A tyrosine on a helix, next to a tryptophan and with glutamates on either side along the chain, was the most distinctive residue of this site. It belonged to the target, a bacterial DUF3606 domain-containing protein, and the binder was an antibody Fv. Every structure and binding effect described here was a computational prediction, not a measurement.

Target sequence: MTFHQQEKTMPDDLSNRGGQDRSRINVNEEHEVRYWTEALGVDEETLRKAVAEAGTSAEAVRTFLGKQ

Starting antibody: VH: QVQLVQSGAEVKKPGASVKVSCKGSGYTFTDYFMHWVRQAPGQRLEWIGEIAPFTGKTKYNQKFKGRVTLTVDISASTAYMELSSLRSEDTAVYYCARLTPSGSFDIWGQGTLVTVSS VL: DVVMTQSPLSLPVTPGEPASISCRSSQSLLGSSGYTSLNWYLQKPGQSPQLLIYGVSKRASGVPDRFSGSGSGTDFTLKISRVEAEDVGVYYCMQDLYSPFTFGQGTKVEIK

Co-folded model of the target and the binder:
């Protein structure tokens, strides 16, 4: 276990060669809630329910919302 | 790894239109707003507008509304900016930049010089 | 539009010495969430802008700790504790709370 905190670009494990940058949604940060409601075209209540049901992966949330 | 690659330089006459492309790679295109910013020679950076790729929703600097159109092709991970009714004052380097959830432009394209001259 | 005003506009520096750049906004950049939407970019000669600081004081990935940001409300400062030759270029403050997003005039930092 490393002791340092790295700045995460995205939730990908970072060891993957050529892996894609994948976003995680933090509903405890109000500026992220505003960002994701606009980016996904949903209201805050809908966003919070989607994260509660599908988890924090932006990909999983989009799938839950029925948008791809 | 994560990068934005723009189309090449353009030379246009006044009254024409230009369409600049910006291809994103190394990240999930629909997770990030794409913004467009320009810089005329020796001038400050000027925000043009944004597009949310997932919804196609746009916001424009009112200064350019009516002359600028932002679009995306999600399947190609490419954003486009079209500016019409070009004037000599539109001569500038045009940049695309992605906006992160933290509210910053962390990755910028290399810039596309658009020259408008008679 | 929110007017962003930088000072100085030209900043000749001696390598190894500190530098300080001021940015003032015509409106408070403190949002209703408590986040302050003030960012700093460096445009090195012949390059695209690159992010240095976001949220007033948070360094972007890979930015050396000689760069620091501070301020609140309408008054902000970027400091370079020890200027190096690679730090030359034009520094811009930028607000992204109100549409349209706006940049300062830029501060040209150069070695004297």

Residues are numbered sequentially along each chain, not by an antibody scheme. Each step made one change to the parent, meaning the best design so far, and was compared with it.

After heavy-chain S102T, in CDR-H3, the antibody was predicted to bind as before. Threonine added a methyl group and kept the hydroxyl, but neither version could be placed reliably on the target, so there were no contacts to compare. The starting design remained the parent.

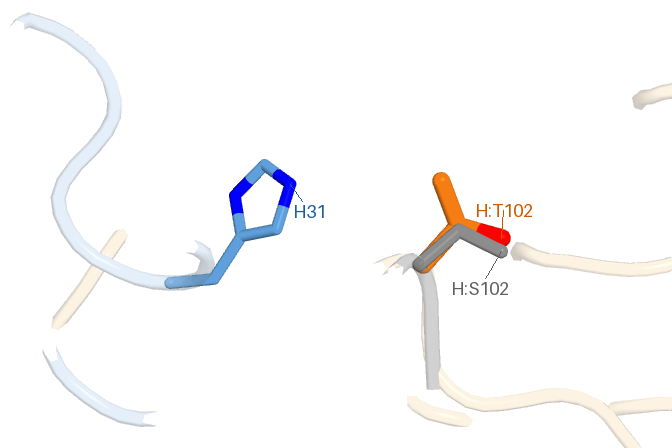
Heavy-chain S102T is shown with the old side chain in gray, the new one in orange and target H31 in blue. The close-ups each come from a single predicted structure, whose polar contacts are dashed; some don't hold up in repeat predictions, and the text doesn't count them.

Set against the parent, heavy-chain T30L was predicted to bind far better. With leucine at this CDR-H1 position, the previously uncertain complex took on a defined arrangement, in which the new side chain rested against target R62. Arginine has a hydrocarbon stem below its charged tip, which probably suited leucine better than the small, polar threonine. This variant became the parent.

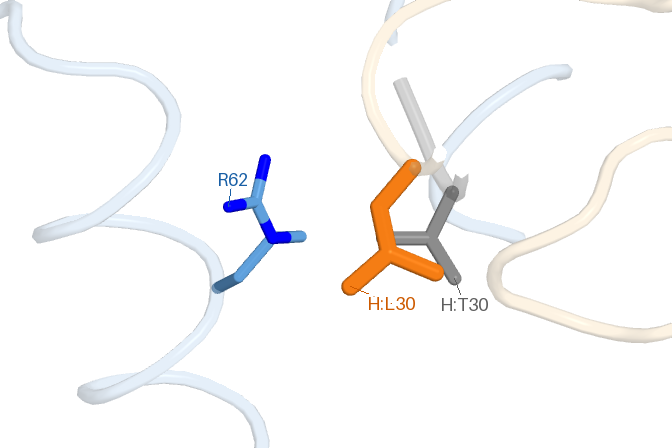
Heavy-chain T30L is shown with target R62.

The computed call for light-chain S32G, in CDR-L1, was no change in binding. Neither serine nor glycine kept a consistent hold on the target. The antibody shifted and heavy-chain P101 lost contact with target E32, apparently at little cost. Serine stayed.

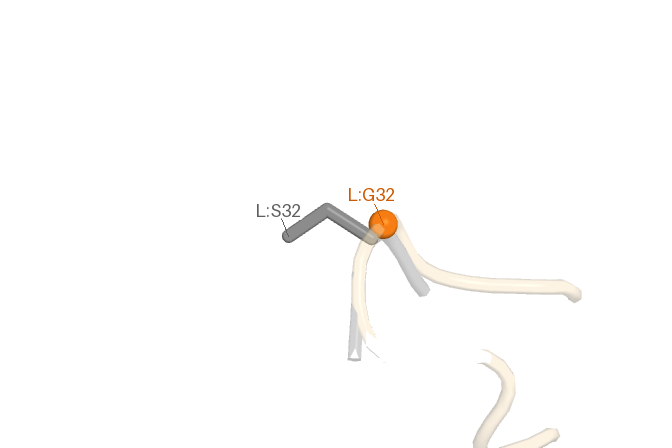
Light-chain S32G is shown with the old binder laid onto the new pose and no target residue near enough to draw.

After heavy-chain F54M, in CDR-H2, the antibody was predicted to bind more loosely. Methionine reached target L40 and R62 as phenylalanine had, but the pose moved and heavy-chain T55 came away from target L40. A flexible chain may have covered this patch less well than a flat ring, and the parent kept phenylalanine.

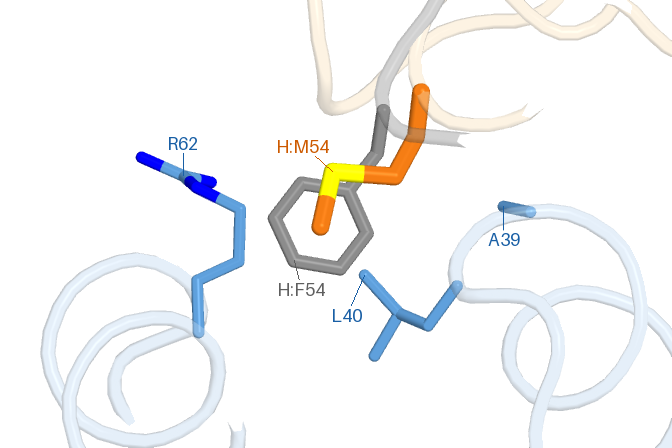
Heavy-chain F54M is shown with target A39, L40 and R62.

Heavy-chain L30I was indistinguishable from the parent in predicted binding. Despite a shift in pose, isoleucine lay against target R62 as leucine had, suggesting that nonpolar bulk mattered more here than where the side chain branched. Leucine was retained.

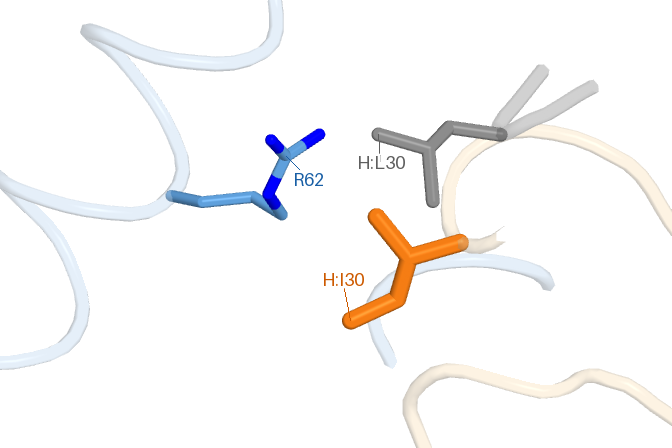
Heavy-chain L30I is shown with target R62.

For heavy-chain P101V, in CDR-H3, the prediction was a loss. Valine met the same target residues as proline, E32, Y35 and W36, but the antibody moved and heavy-chain L99 stopped packing against target Y35. Proline's ring restricts the backbone and may have held the loop in a useful shape. The change was dropped.

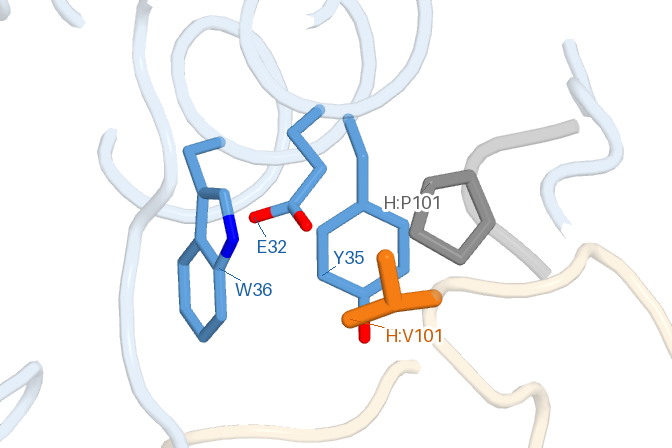
Heavy-chain P101V is shown with target E32, Y35 and W36.

After heavy-chain F29K, the antibody was expected to bind far more loosely. Neither residue at this CDR-H1 position made lasting contact with the target, yet the interface rearranged. Heavy-chain L30 left target R62, and heavy-chain D31 lost its hydrogen bond and packing with target S23, while heavy-chain P53 and F54 picked up target A39. A phenylalanine here usually points inward and supports the loop, so a charge probably disturbed it from beneath. The parent stood.

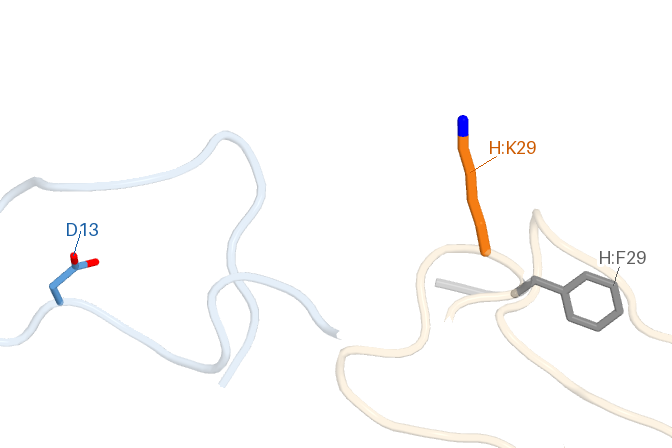
Heavy-chain F29K is shown with target D13.

Compared with the parent, heavy-chain F54W was far inferior in modelled binding. Phenylalanine had nestled against target L40 and R62, whereas the tryptophan variant had no dependable placement at all. The larger ring may not have fitted, though there were no contacts to confirm that. It was set aside.

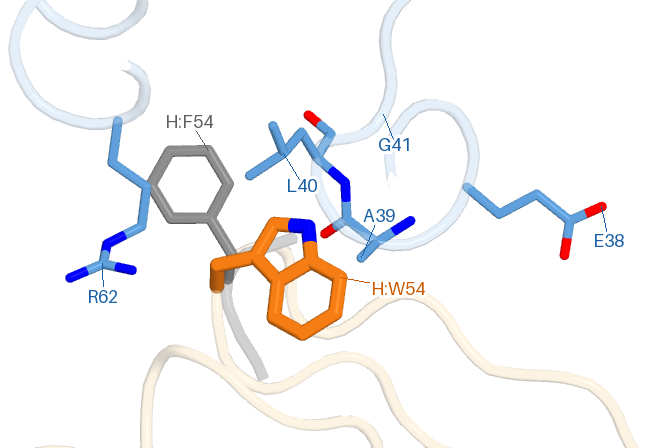
Heavy-chain F54W is laid onto the earlier design's pose, with target E38, A39, L40, G41 and R62.

The computed call for heavy-chain F54N was a large loss. Again the antibody's position became uncertain, and the change was discarded. A short, polar amide was presumably a poor substitute for a ring lying against target L40 and R62.

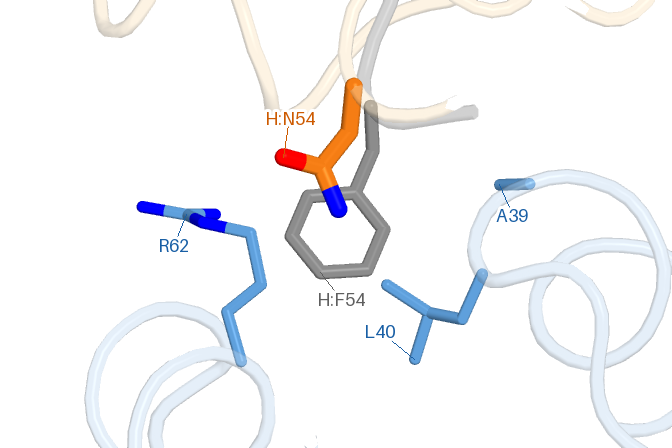
Heavy-chain F54N is laid onto the earlier design's pose, with target A39, L40 and R62.

After heavy-chain D31L, in CDR-H1, binding was predicted to be weaker. Aspartate had formed a hydrogen bond to target S23 and a salt bridge with target R62. Leucine kept the backbone hydrogen bond to target Y35 and touched target W36, A58, E59 and R62. In the shifted pose, heavy-chain T28 gained hydrogen bonds to target D21 and E59, but heavy-chain F54 and T55 lost target R62 and L40, respectively. The new contacts seemingly could not replace those of aspartate, which stayed.

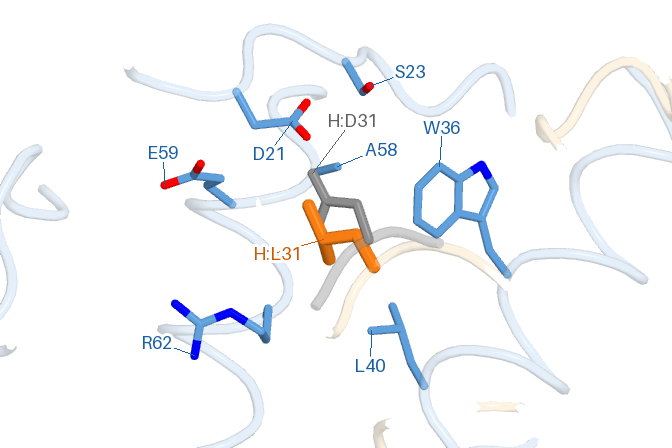
Heavy-chain D31L is shown with target residues including S23, W36, A58, E59 and R62.

Set against the parent, heavy-chain F33I was predicted to bind better. At this CDR-H1 position, both residues made a backbone hydrogen bond to target Y35 and packed against target Y35, E38 and A39. As the pose adjusted, light-chain L97 gained a backbone hydrogen bond to target R34, and heavy-chain T55 eased off target L40. The smaller side chain may have let the helix sit more comfortably. The change was carried forward.

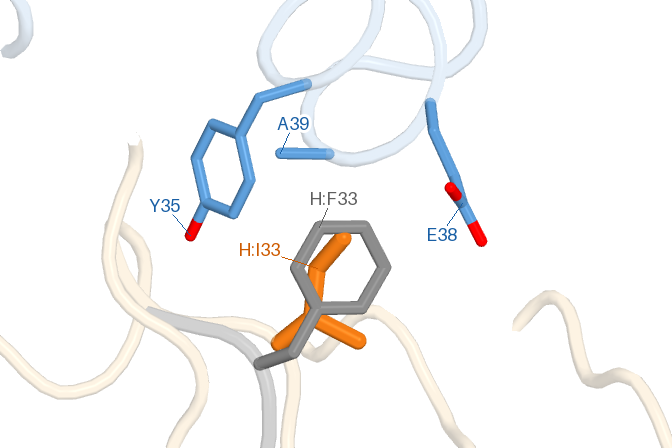
Heavy-chain F33I is shown with target Y35, E38 and A39.

For light-chain D96S, in CDR-L3, the prediction was a gain. Aspartate had only grazed target R34, and serine had no regular partner on the target, so the contacts did not explain the result. Removing a negative charge near a glutamate-rich surface was one possible reason. This variant became the parent.

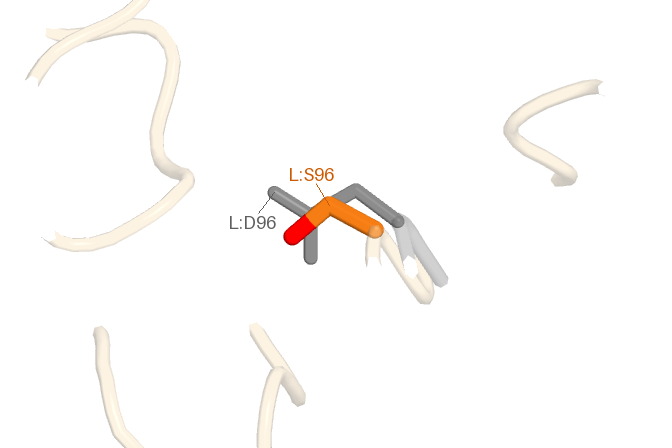
Light-chain D96S is shown with no target residue close enough to draw.

After heavy-chain E50M, in CDR-H2, the antibody was expected to bind much as before. Glutamate had sat close to the like charge of target E38, and methionine packed against that residue in a shifted pose. Relieving the apparent repulsion brought no net benefit, so glutamate stayed.

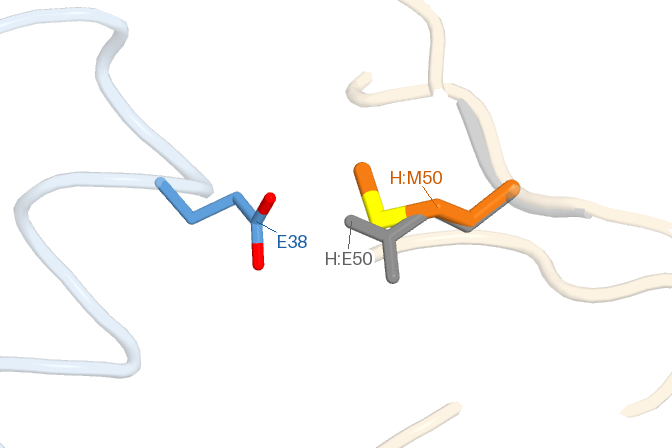
Heavy-chain E50M is shown with target E38, with the old binder laid onto the new pose.

Next to the parent, heavy-chain I33K was far inferior in predicted binding. Lysine kept the contacts with target Y35 and A39 and traded packing against target E38 for a salt bridge, while heavy-chain T55 regained target L40 as the pose moved. The cost of taking a charge out of water into a snug position probably outweighed the new pairing. Isoleucine was kept.

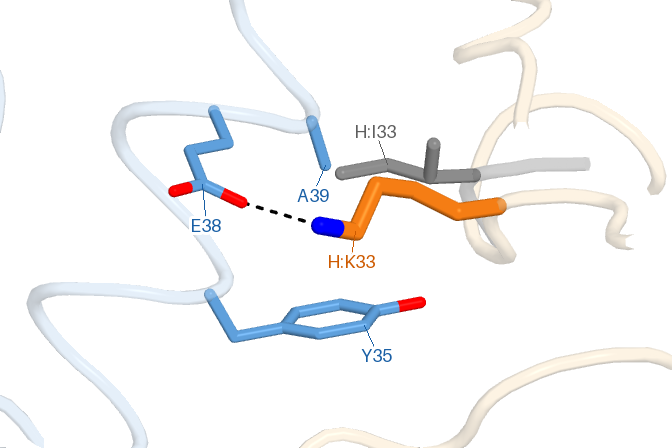
Heavy-chain I33K is shown with target Y35, E38 and A39.

The computed call for heavy-chain L99F, in CDR-H3, was no change. Both residues leaned on target Y35 and made a backbone hydrogen bond to it, so the position seemed to accept either hydrophobic shape. The pose shifted and heavy-chain Y32 gained a hydrogen bond to target S23, but the parent stood.

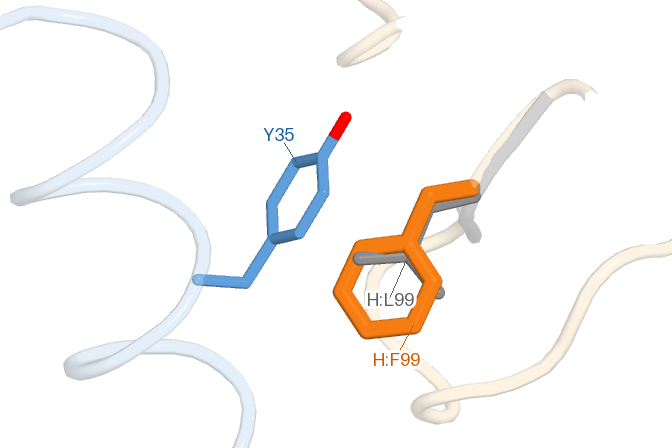
Heavy-chain L99F is shown with target Y35.

After heavy-chain F54S, the antibody was predicted to bind more loosely. Serine gave up the packing against target L40 and R62 for a hydrogen bond to the backbone of target A39. The antibody moved, separating heavy-chain L30 from target R62 and heavy-chain D31 from target S23, which bonded to heavy-chain Y32 instead. The ring may therefore have helped seat CDR-H1 too, and it was retained.

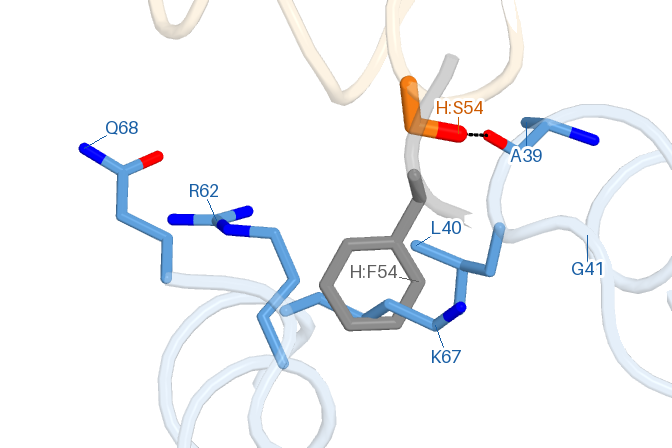
Heavy-chain F54S is shown with target residues including A39, L40, G41 and R62.

Set against the parent, heavy-chain T55S, in CDR-H2, was indistinguishable in modelled binding. Threonine and serine, both small and polar, only brushed target A39, L40 and G41. The shifted pose brought heavy-chain F54 against target L65 and let heavy-chain K57 touch target G41 and hydrogen-bond to its backbone, without net benefit, so threonine stayed.

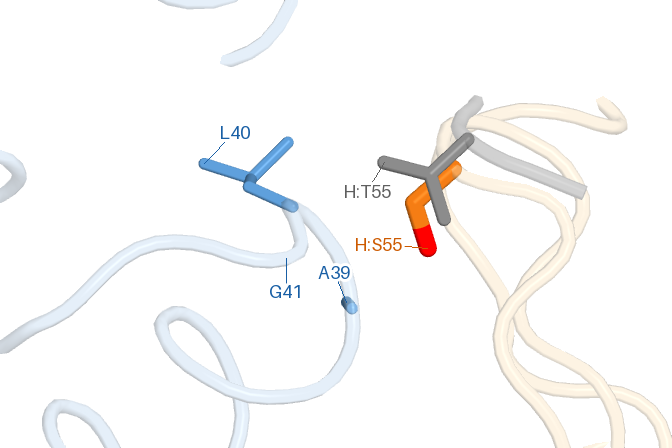
Heavy-chain T55S is shown with target A39, L40 and G41.

The computed call for heavy-chain P101Y was a loss. Tyrosine still touched target E32 and Y35 in an altered pose but lacked proline's contact with target W36. As with valine, the result suggested that a compact, rigid residue fitted best, and the change was not kept.

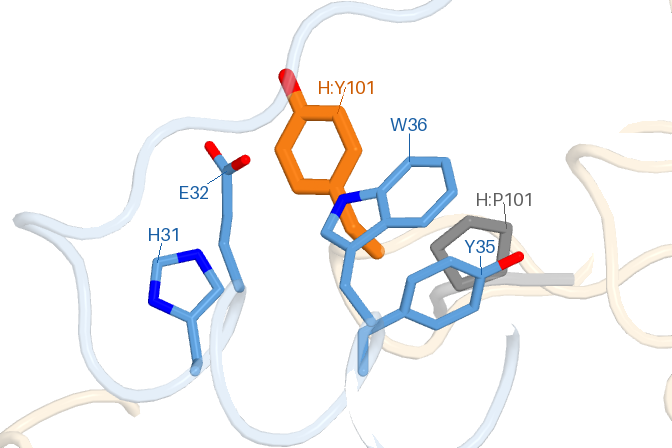
Heavy-chain P101Y is shown with target H31, E32, Y35 and W36.

The best design overall carried heavy-chain T30L and F33I with light-chain D96S. It had a confidently modelled interface and was predicted to bind far better than the start.

Final antibody: VH: QVQLVQSGAEVKKPGASVKVSCKGSGYTFLDYIMHWVRQAPGQRLEWIGEIAPFTGKTKYNQKFKGRVTLTVDISASTAYMELSSLRSEDTAVYYCARLTPSGSFDIWGQGTLVTVSS VL: DVVMTQSPLSLPVTPGEPASISCRSSQSLLGSSGYTSLNWYLQKPGQSPQLLIYGVSKRASGVPDRFSGSGSGTDFTLKISRVEAEDVGVYYCMQSLYSPFTFGQGTKVEIK

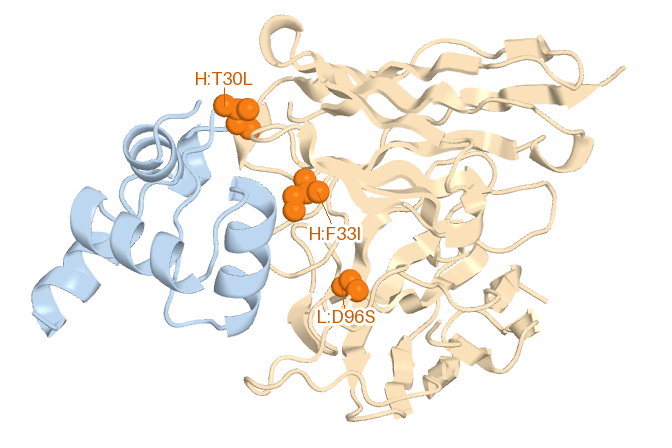
The final complex is shown with the target in pale blue, the binder in pale orange and the side chains that differ from the start as orange spheres.

The predictions favored an interface carried by the heavy chain and centred on target Y35, which was surrounded by heavy-chain D31, I33, L99 and P101. They preferred aspartate at heavy-chain 31, for target S23 and R62, isoleucine at 33 and proline at 101, while 99 took leucine or phenylalanine. Target R62 suited leucine or isoleucine at heavy-chain 30 and, together with target L40, phenylalanine at heavy-chain 54. Around the edge, heavy-chain T28 and Y32 bonded to target D21, heavy-chain K59 paired with target E38, and light-chain S33 and Y35 touched target E30 and H31. Away from direct contact, the models favored phenylalanine at heavy-chain 29 and serine at light-chain 96. They argued against lysine at heavy-chain 29 or 33, even for a salt bridge, against leucine at heavy-chain 31, and against a larger, more flexible or polar side chain at heavy-chain 54.